Scientist: How does a helical minibinder grip a site where exposed aromatic and aliphatic side chains lie beside charged loops? It has to cover greasy surface without stranding polar groups away from water. The target is a CENP-V/GFA domain-containing protein from an unclassified Novosphingobium.

The target sequence is: MRILQGSCLCGACTYEVEDDFEYALICHCSQCRRATGAGSKPFAGIRAERLRVHAPERLLRYGESGESGEGERGSHDGHCARCGSLLFSLVRKQRYVHVTLGTLLDSPTIRPSAHIFAGSKADWDPICDGLPMFDAFPPD

The 74-residue binder starts as: GEETPVERELDRHDRAFYREVRRQARRIIRRARREGFRRSERELAAIRVLLPLLKVFERPDLEAELAEVQRRML

A model of the two together, with the target as the first chain:
């Protein structure tokens, strides 16, 4: 099994992940745009045990669950506490991880297959790749 | 309907995406059952995206139905 290396911008937070992602997508929702500072978040999903974070104490973990005490036990985003790079998001009660593709140093075999939440896309960020688009909007 | 065990694990964002995946899969299955299995490149492209996602969301029932539609569209 090929192992991919990943890193934040400053190098303080690094990880390894198996090159066996189950899906890869490009998310255009407002949360992903604000979490990355970009027009979208290209990511790939895999079982969380296939990701090994080096020096996890250097992460800033931001929990969407918002409830104190669940950030590290529930779904949350892992940022480098020093430089801010968004490295991954733990989802499905941490059974899965979404690796932020821009933090990979090695190219994964998988490629993004679709855009999701395309109805929330920033109007300044055109999609030009011809991939299918899904307009799933958050309820409310 | 009733929430599945996987759906209960999903946050609001991912649940909305799952429901869209489910809706699109059901739409293709229903169209194929009503109108037949004629090859459609647009639907085949969608099916290739949907099948892995149905597996991740643990919907083997829809996955099997959609895979059969794909096979018959060949």

Colleague: All structures and binding effects here are computed, and would need experiments to confirm them. Each round makes one swap in the parent sequence, meaning the best design so far, and is judged against it.

Scientist: Does A16->K, in the binder's second helix, give stronger predicted binding than the parent sequence?

Colleague: No, predicted binding weakens, so alanine stays. Lysine still rests against target F117, but binder R12 loses target P139 and binder E20 loses target F134. The longer, charged side chain may unsettle its neighbours along the helix.

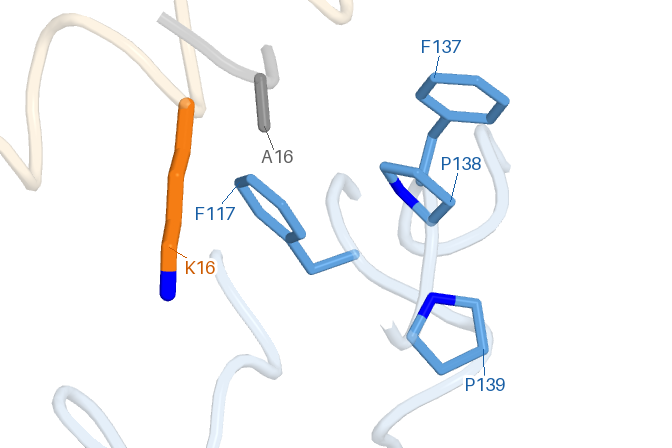
A16->K near target F117, F137, P138 and P139, with the old side chain gray, the new one orange and target residues blue. Here and below, any dashes link polar atoms that lie close in one sampled model; the text counts only contacts that most of the models share.

Scientist: A quick check on E9->Q in the first helix: gain, loss or wash?

Colleague: A predicted loss. Binder E9 forms salt bridges with target R92 and R95, whereas glutamine only grazes target K93 and R95. The two are similar in size, so the negative charge is probably what counts. E9 is kept.

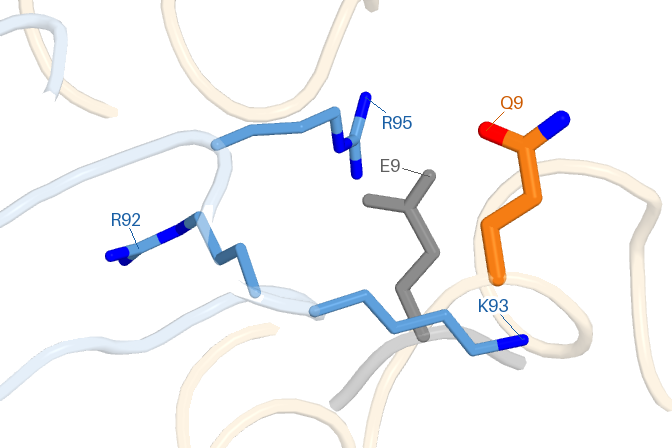
E9->Q with target R92, K93 and R95.

Scientist: Is V49->A, in the third helix, expected to enhance or reduce affinity?

Colleague: It is expected to enhance it, and joins the parent sequence. Valine touches target S113, A114, P132 and F134, while alanine keeps only S113 and F134. However, binder A45 and A46 now reach target P132, and binder L53 reaches target L25. Less bulk here seems to let the surrounding helix settle closer.

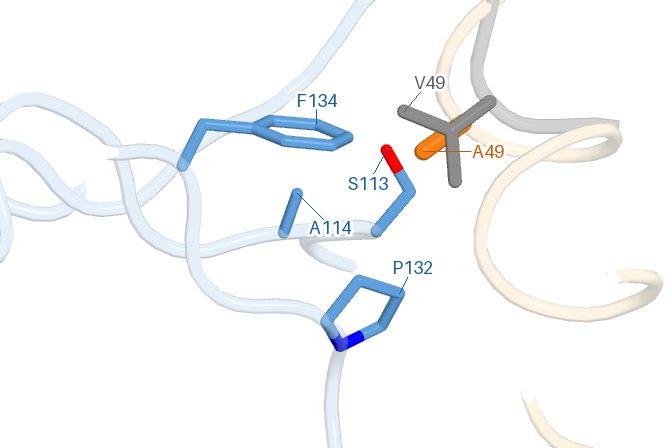
V49->A with target S113, A114, P132 and F134.

Scientist: What happens if we go with L53->R, a turn further along?

Colleague: Predicted binding gets much weaker, and the swap is dropped. Leucine lies against target Y23 and L25, but the arginine version has no reliable docked arrangement. Burying a charge on that hydrophobic patch is a plausible cost.

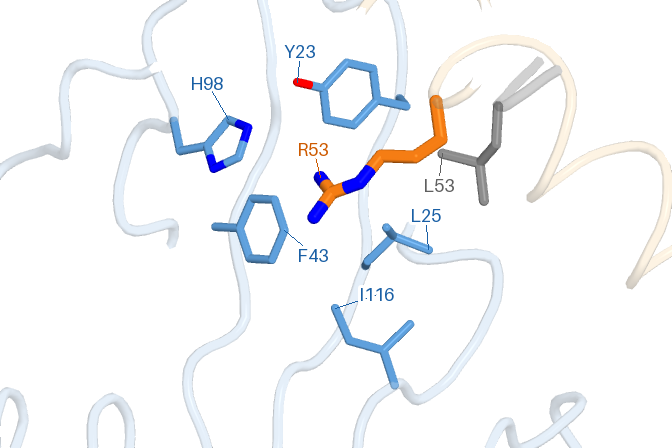
L53->R with target Y23, L25, F43, H98 and I116.

Scientist: Compared with the parent sequence, does F17->Y in the second helix improve modelled binding?

Colleague: No, modelled binding declines sharply, so F17 stays. Its ring nestles against target L25, I116 and F117. With tyrosine, the binder's placement becomes uncertain, so I can only infer that the added hydroxyl lacks room or a hydrogen-bond partner among those nonpolar residues.

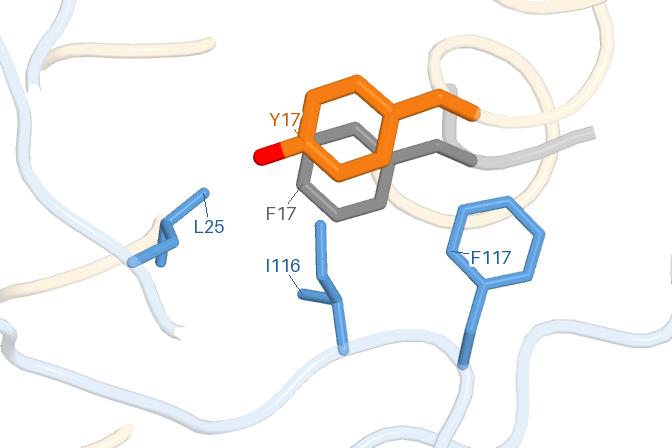
F17->Y with target L25, I116 and F117.

Scientist: Does L53->F bring stronger predicted binding?

Colleague: No, it is predicted to be far weaker, and leucine stays. Phenylalanine still meets target Y23 and L25, but binder A45 and A46 lose target P132, and binder A49 trades target S113 for P132. The rigid ring may shift the third helix out of its seat.

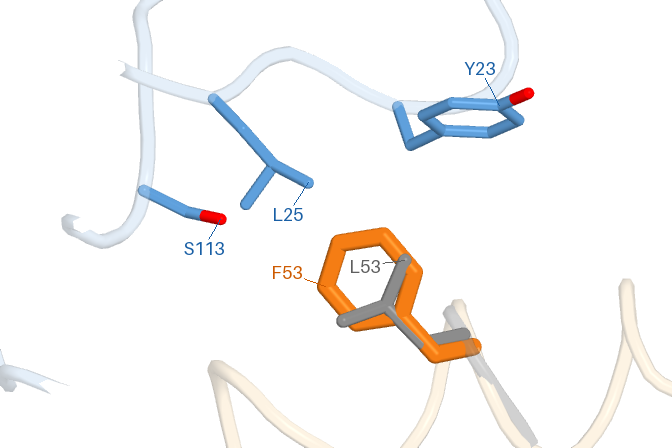
L53->F with target Y23, L25 and S113.

Scientist: And L53->T: gain, loss or wash?

Colleague: A large predicted loss, so the parent sequence stands. Leucine's fit against target Y23 and L25 gives way to a complex too uncertain to interpret. Threonine is shorter, polar and branched next to the backbone, which probably suits neither the patch nor the helix.

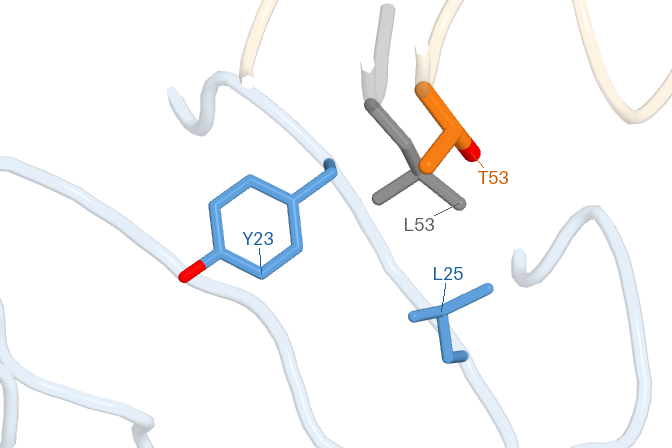
L53->T with target Y23 and L25.

Scientist: Should we expect E58->D, in the loop after the third helix, to raise or lower affinity?

Colleague: It is expected to lower it, so E58 remains. This glutamate forms a salt bridge with target R92 in the starting design, but only brushes it in the parent sequence. Aspartate makes no lasting target contact. Its shorter reach may weaken the charge attraction, though so faint a contact is thin evidence.

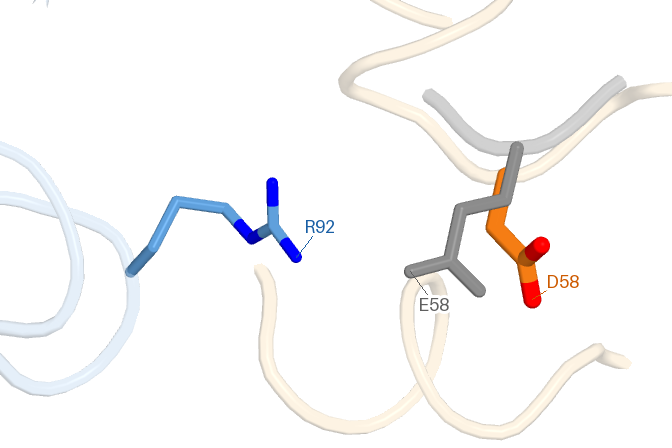
E58->D with target R92.

Scientist: What happens with L53->V?

Colleague: Computed binding gets weaker, and leucine is retained. Valine holds target Y23 but no longer reaches L25, while binder R12 gains a hydrogen bond to the backbone of target D140. Being hydrophobic is apparently insufficient here, and valine's short, branched shape may fit less well.

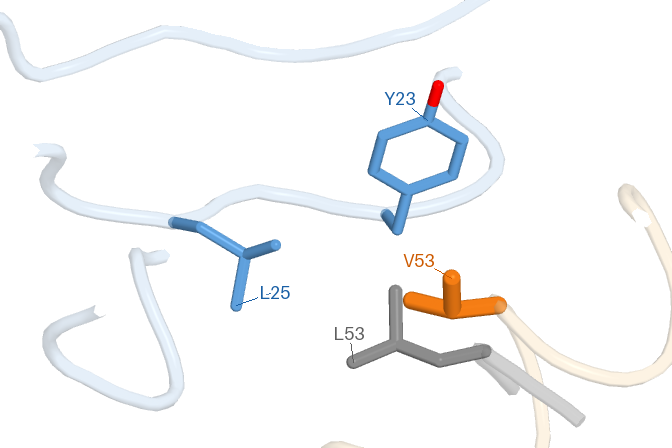
L53->V with target Y23 and L25.

Scientist: Does Q24->F, in the second helix, improve on the parent sequence?

Colleague: No, predicted binding declines, so Q24 stays. Both side chains lean on target F134, and the contacts don't explain the difference. Putting one aromatic ring beside another is no guarantee of a gain.

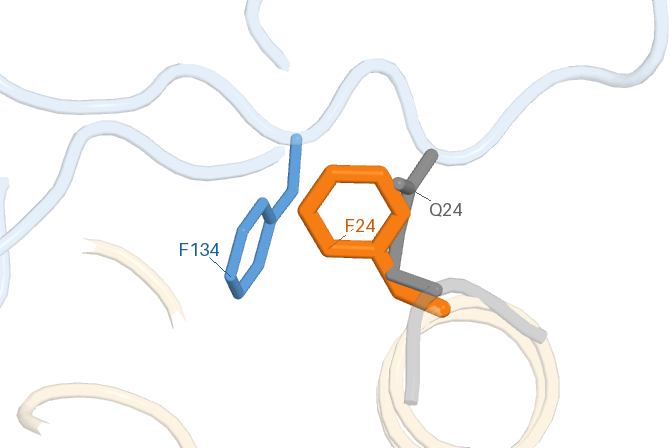
Q24->F with target F134.

Scientist: Does A49->Q strengthen modelled binding?

Colleague: No, modelled binding weakens greatly, and alanine is kept. It tucks against target S113 and F134, whereas the glutamine version cannot be placed with confidence. Since alanine also outperforms valine, crowding is a reasonable inference.

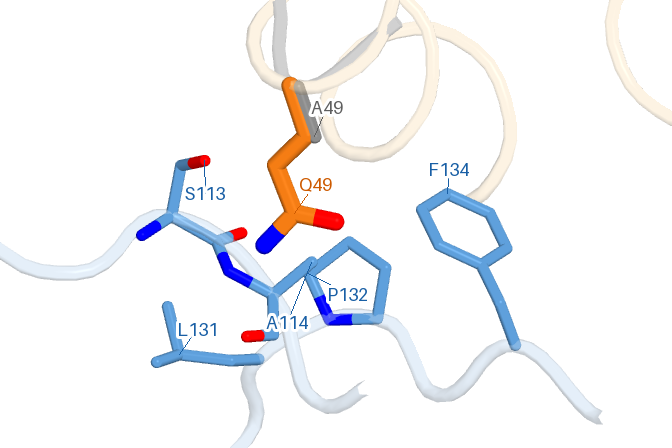
A49->Q laid onto the earlier design's pose, with target S113, A114, L131, P132 and F134.

Scientist: Next door in the third helix, is L50->E a gain, a loss or a wash?

Colleague: A heavy predicted loss, so L50 stays. Leucine covers part of target F134, and with glutamate no dependable complex emerges. A carboxylate there would probably give up water and get little back from the ring.

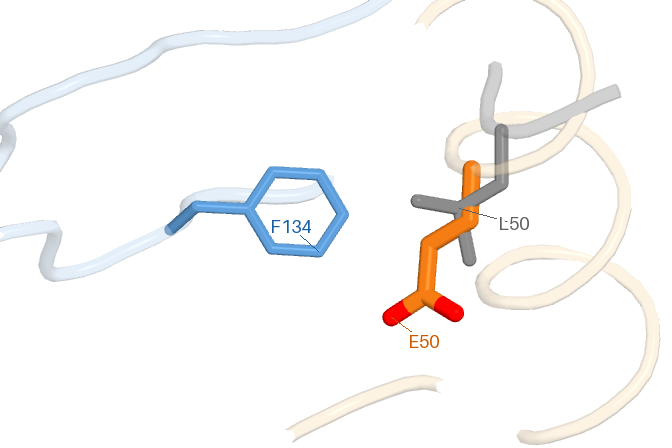
L50->E with target F134.

Scientist: Is L53->M expected to enhance or reduce affinity?

Colleague: It is expected to do neither, and the parent sequence keeps leucine. Methionine touches target Y23 without L25, and binder E9 stops packing against target R95. Losing L25 therefore can't by itself explain valine's result. A flexible, nonpolar chain of roughly leucine's size seems sufficient.

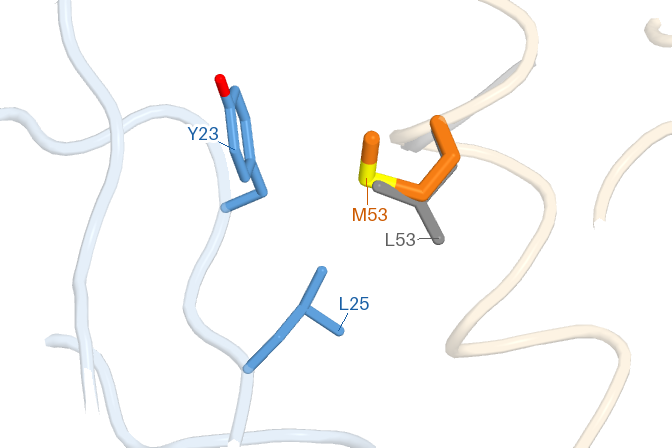
L53->M with target Y23 and L25.

Scientist: What happens if we go with I29->R in the second helix?

Colleague: Predicted binding improves, and R29 enters the parent sequence. Neither residue has a steady contact with the target. Elsewhere, binder D11 gains a hydrogen bond to target S75, binder R12 a salt bridge with target E67, and binder A16 a contact with target P139. Arginine generally favors helices and tolerates water better than isoleucine, so the effect may be indirect, but the contacts don't show how.

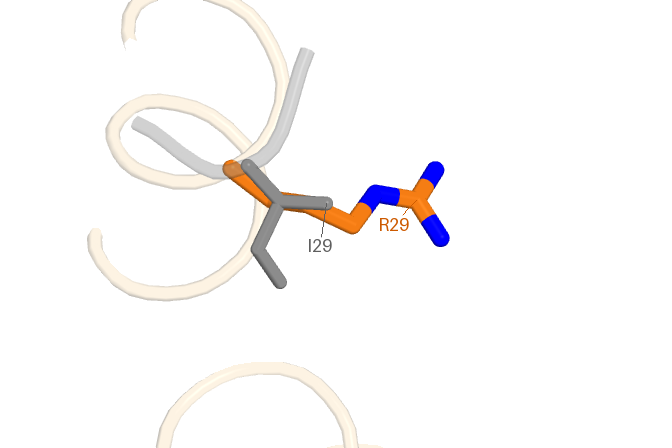
I29->R, with no target residue close enough to be drawn.

Scientist: Against this parent sequence, does Q24->T improve computed binding?

Colleague: No, computed binding falls steeply, so glutamine stays. Threonine scarcely reaches target F134, where glutamine rests. Binder D11 loses its hydrogen bond to target S75, binder D14 loses its bond to the backbone of target R92, and binder A46 leaves target P132. The short, branched side chain may disturb the binder's seating well beyond this position.

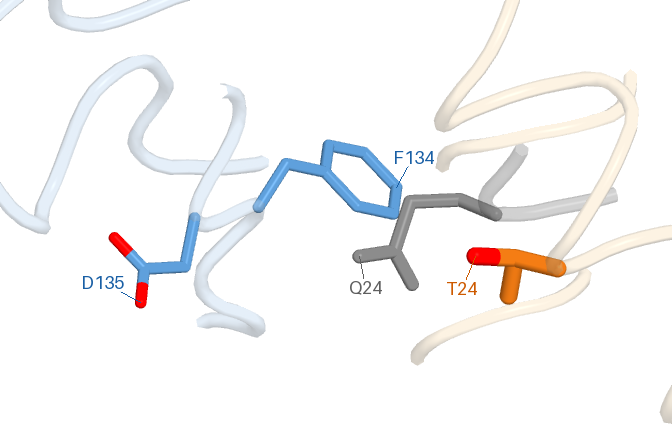
Q24->T with target F134 and D135.

Scientist: Does Q24->M give stronger predicted binding?

Colleague: No, predicted binding weakens, and the swap is dropped. Methionine preserves the contact with target F134, but the salt bridge from binder R12 to target E67 disappears. Taken with phenylalanine and threonine, this suggests that glutamine's reach and its polar tip both matter.

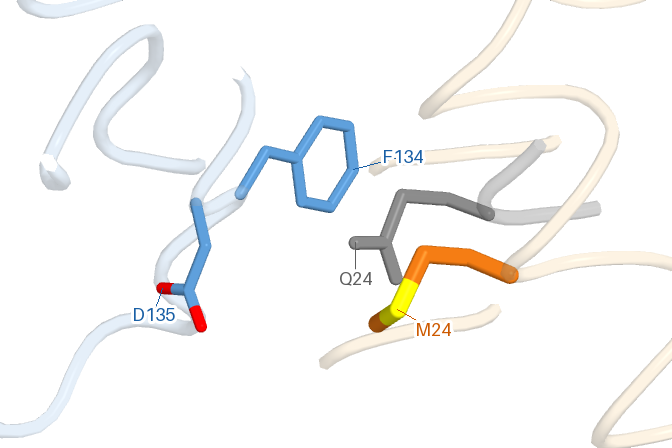
Q24->M with target F134 and D135.

Scientist: A quick check on A45->G in the third helix: gain, loss or wash?

Colleague: A predicted loss, so A45 stays. Its methyl group sits on target P132, which glycine hardly touches. Binder A46 also loses P132, binder R12 loses its salt bridge with target E67, and binder A16 leaves target P139. Glycine probably both removes packing and loosens the helix.

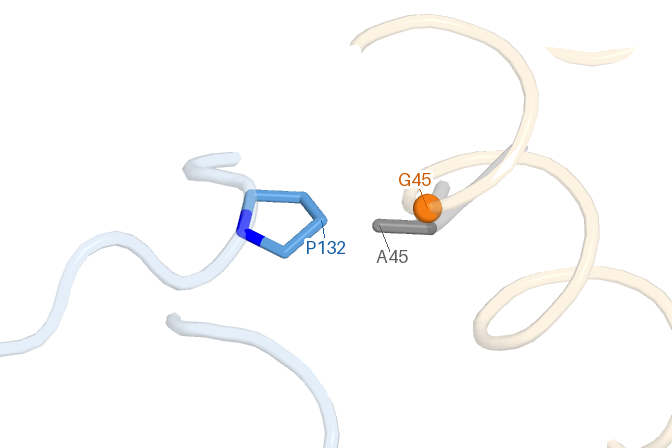
A45->G with target P132.

Scientist: Which design comes out best overall?

Colleague: The one carrying V49->A and I29->R. It is predicted to bind far better than the starting design, and its interface is modelled with confidence.

Its sequence is: GEETPVERELDRHDRAFYREVRRQARRIRRRARREGFRRSERELAAIRALLPLLKVFERPDLEAELAEVQRRML

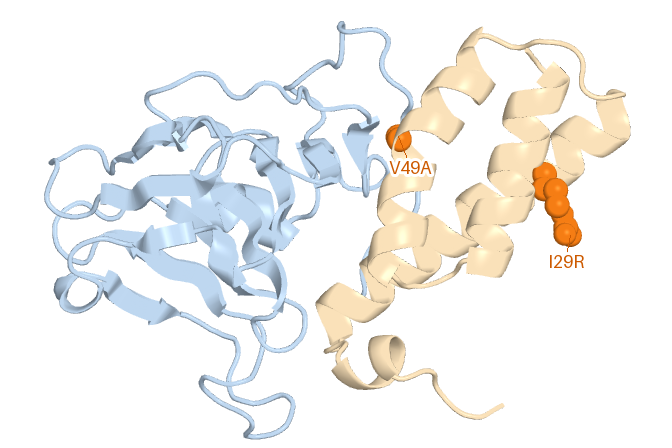
The whole final complex, with the target pale blue, the binder pale orange and the side chains changed by V49->A and I29->R as orange spheres.

Scientist: So what does this target want from a binder?

Colleague: The predictions favor a closely fitted nonpolar centre. That means binder F17 against target L25, I116 and F117, binder L50 on target F134, and leucine or methionine at binder position 53 against target Y23. Where the third helix passes target P132 and S113, they favor alanine at binder positions 45 and 49. In the second helix, they prefer A16 beside target F117 and Q24 beside target F134.

Around that centre, they favor complementary charge, with binder E9 facing target R92 and R95, and glutamate over aspartate at binder position 58. The best model also pairs binder R12 with target E67, and has arginine at binder position 29, outside the interface.

On the binder, the predictions argue against charged or hydroxyl-bearing replacements in the nonpolar centre, an aromatic ring or short branched chain at 53, extra bulk at 49, lysine at 16 and glycine at 45. Hydrophobic side chains appear to help only where their size and shape let the helices lie close to the target.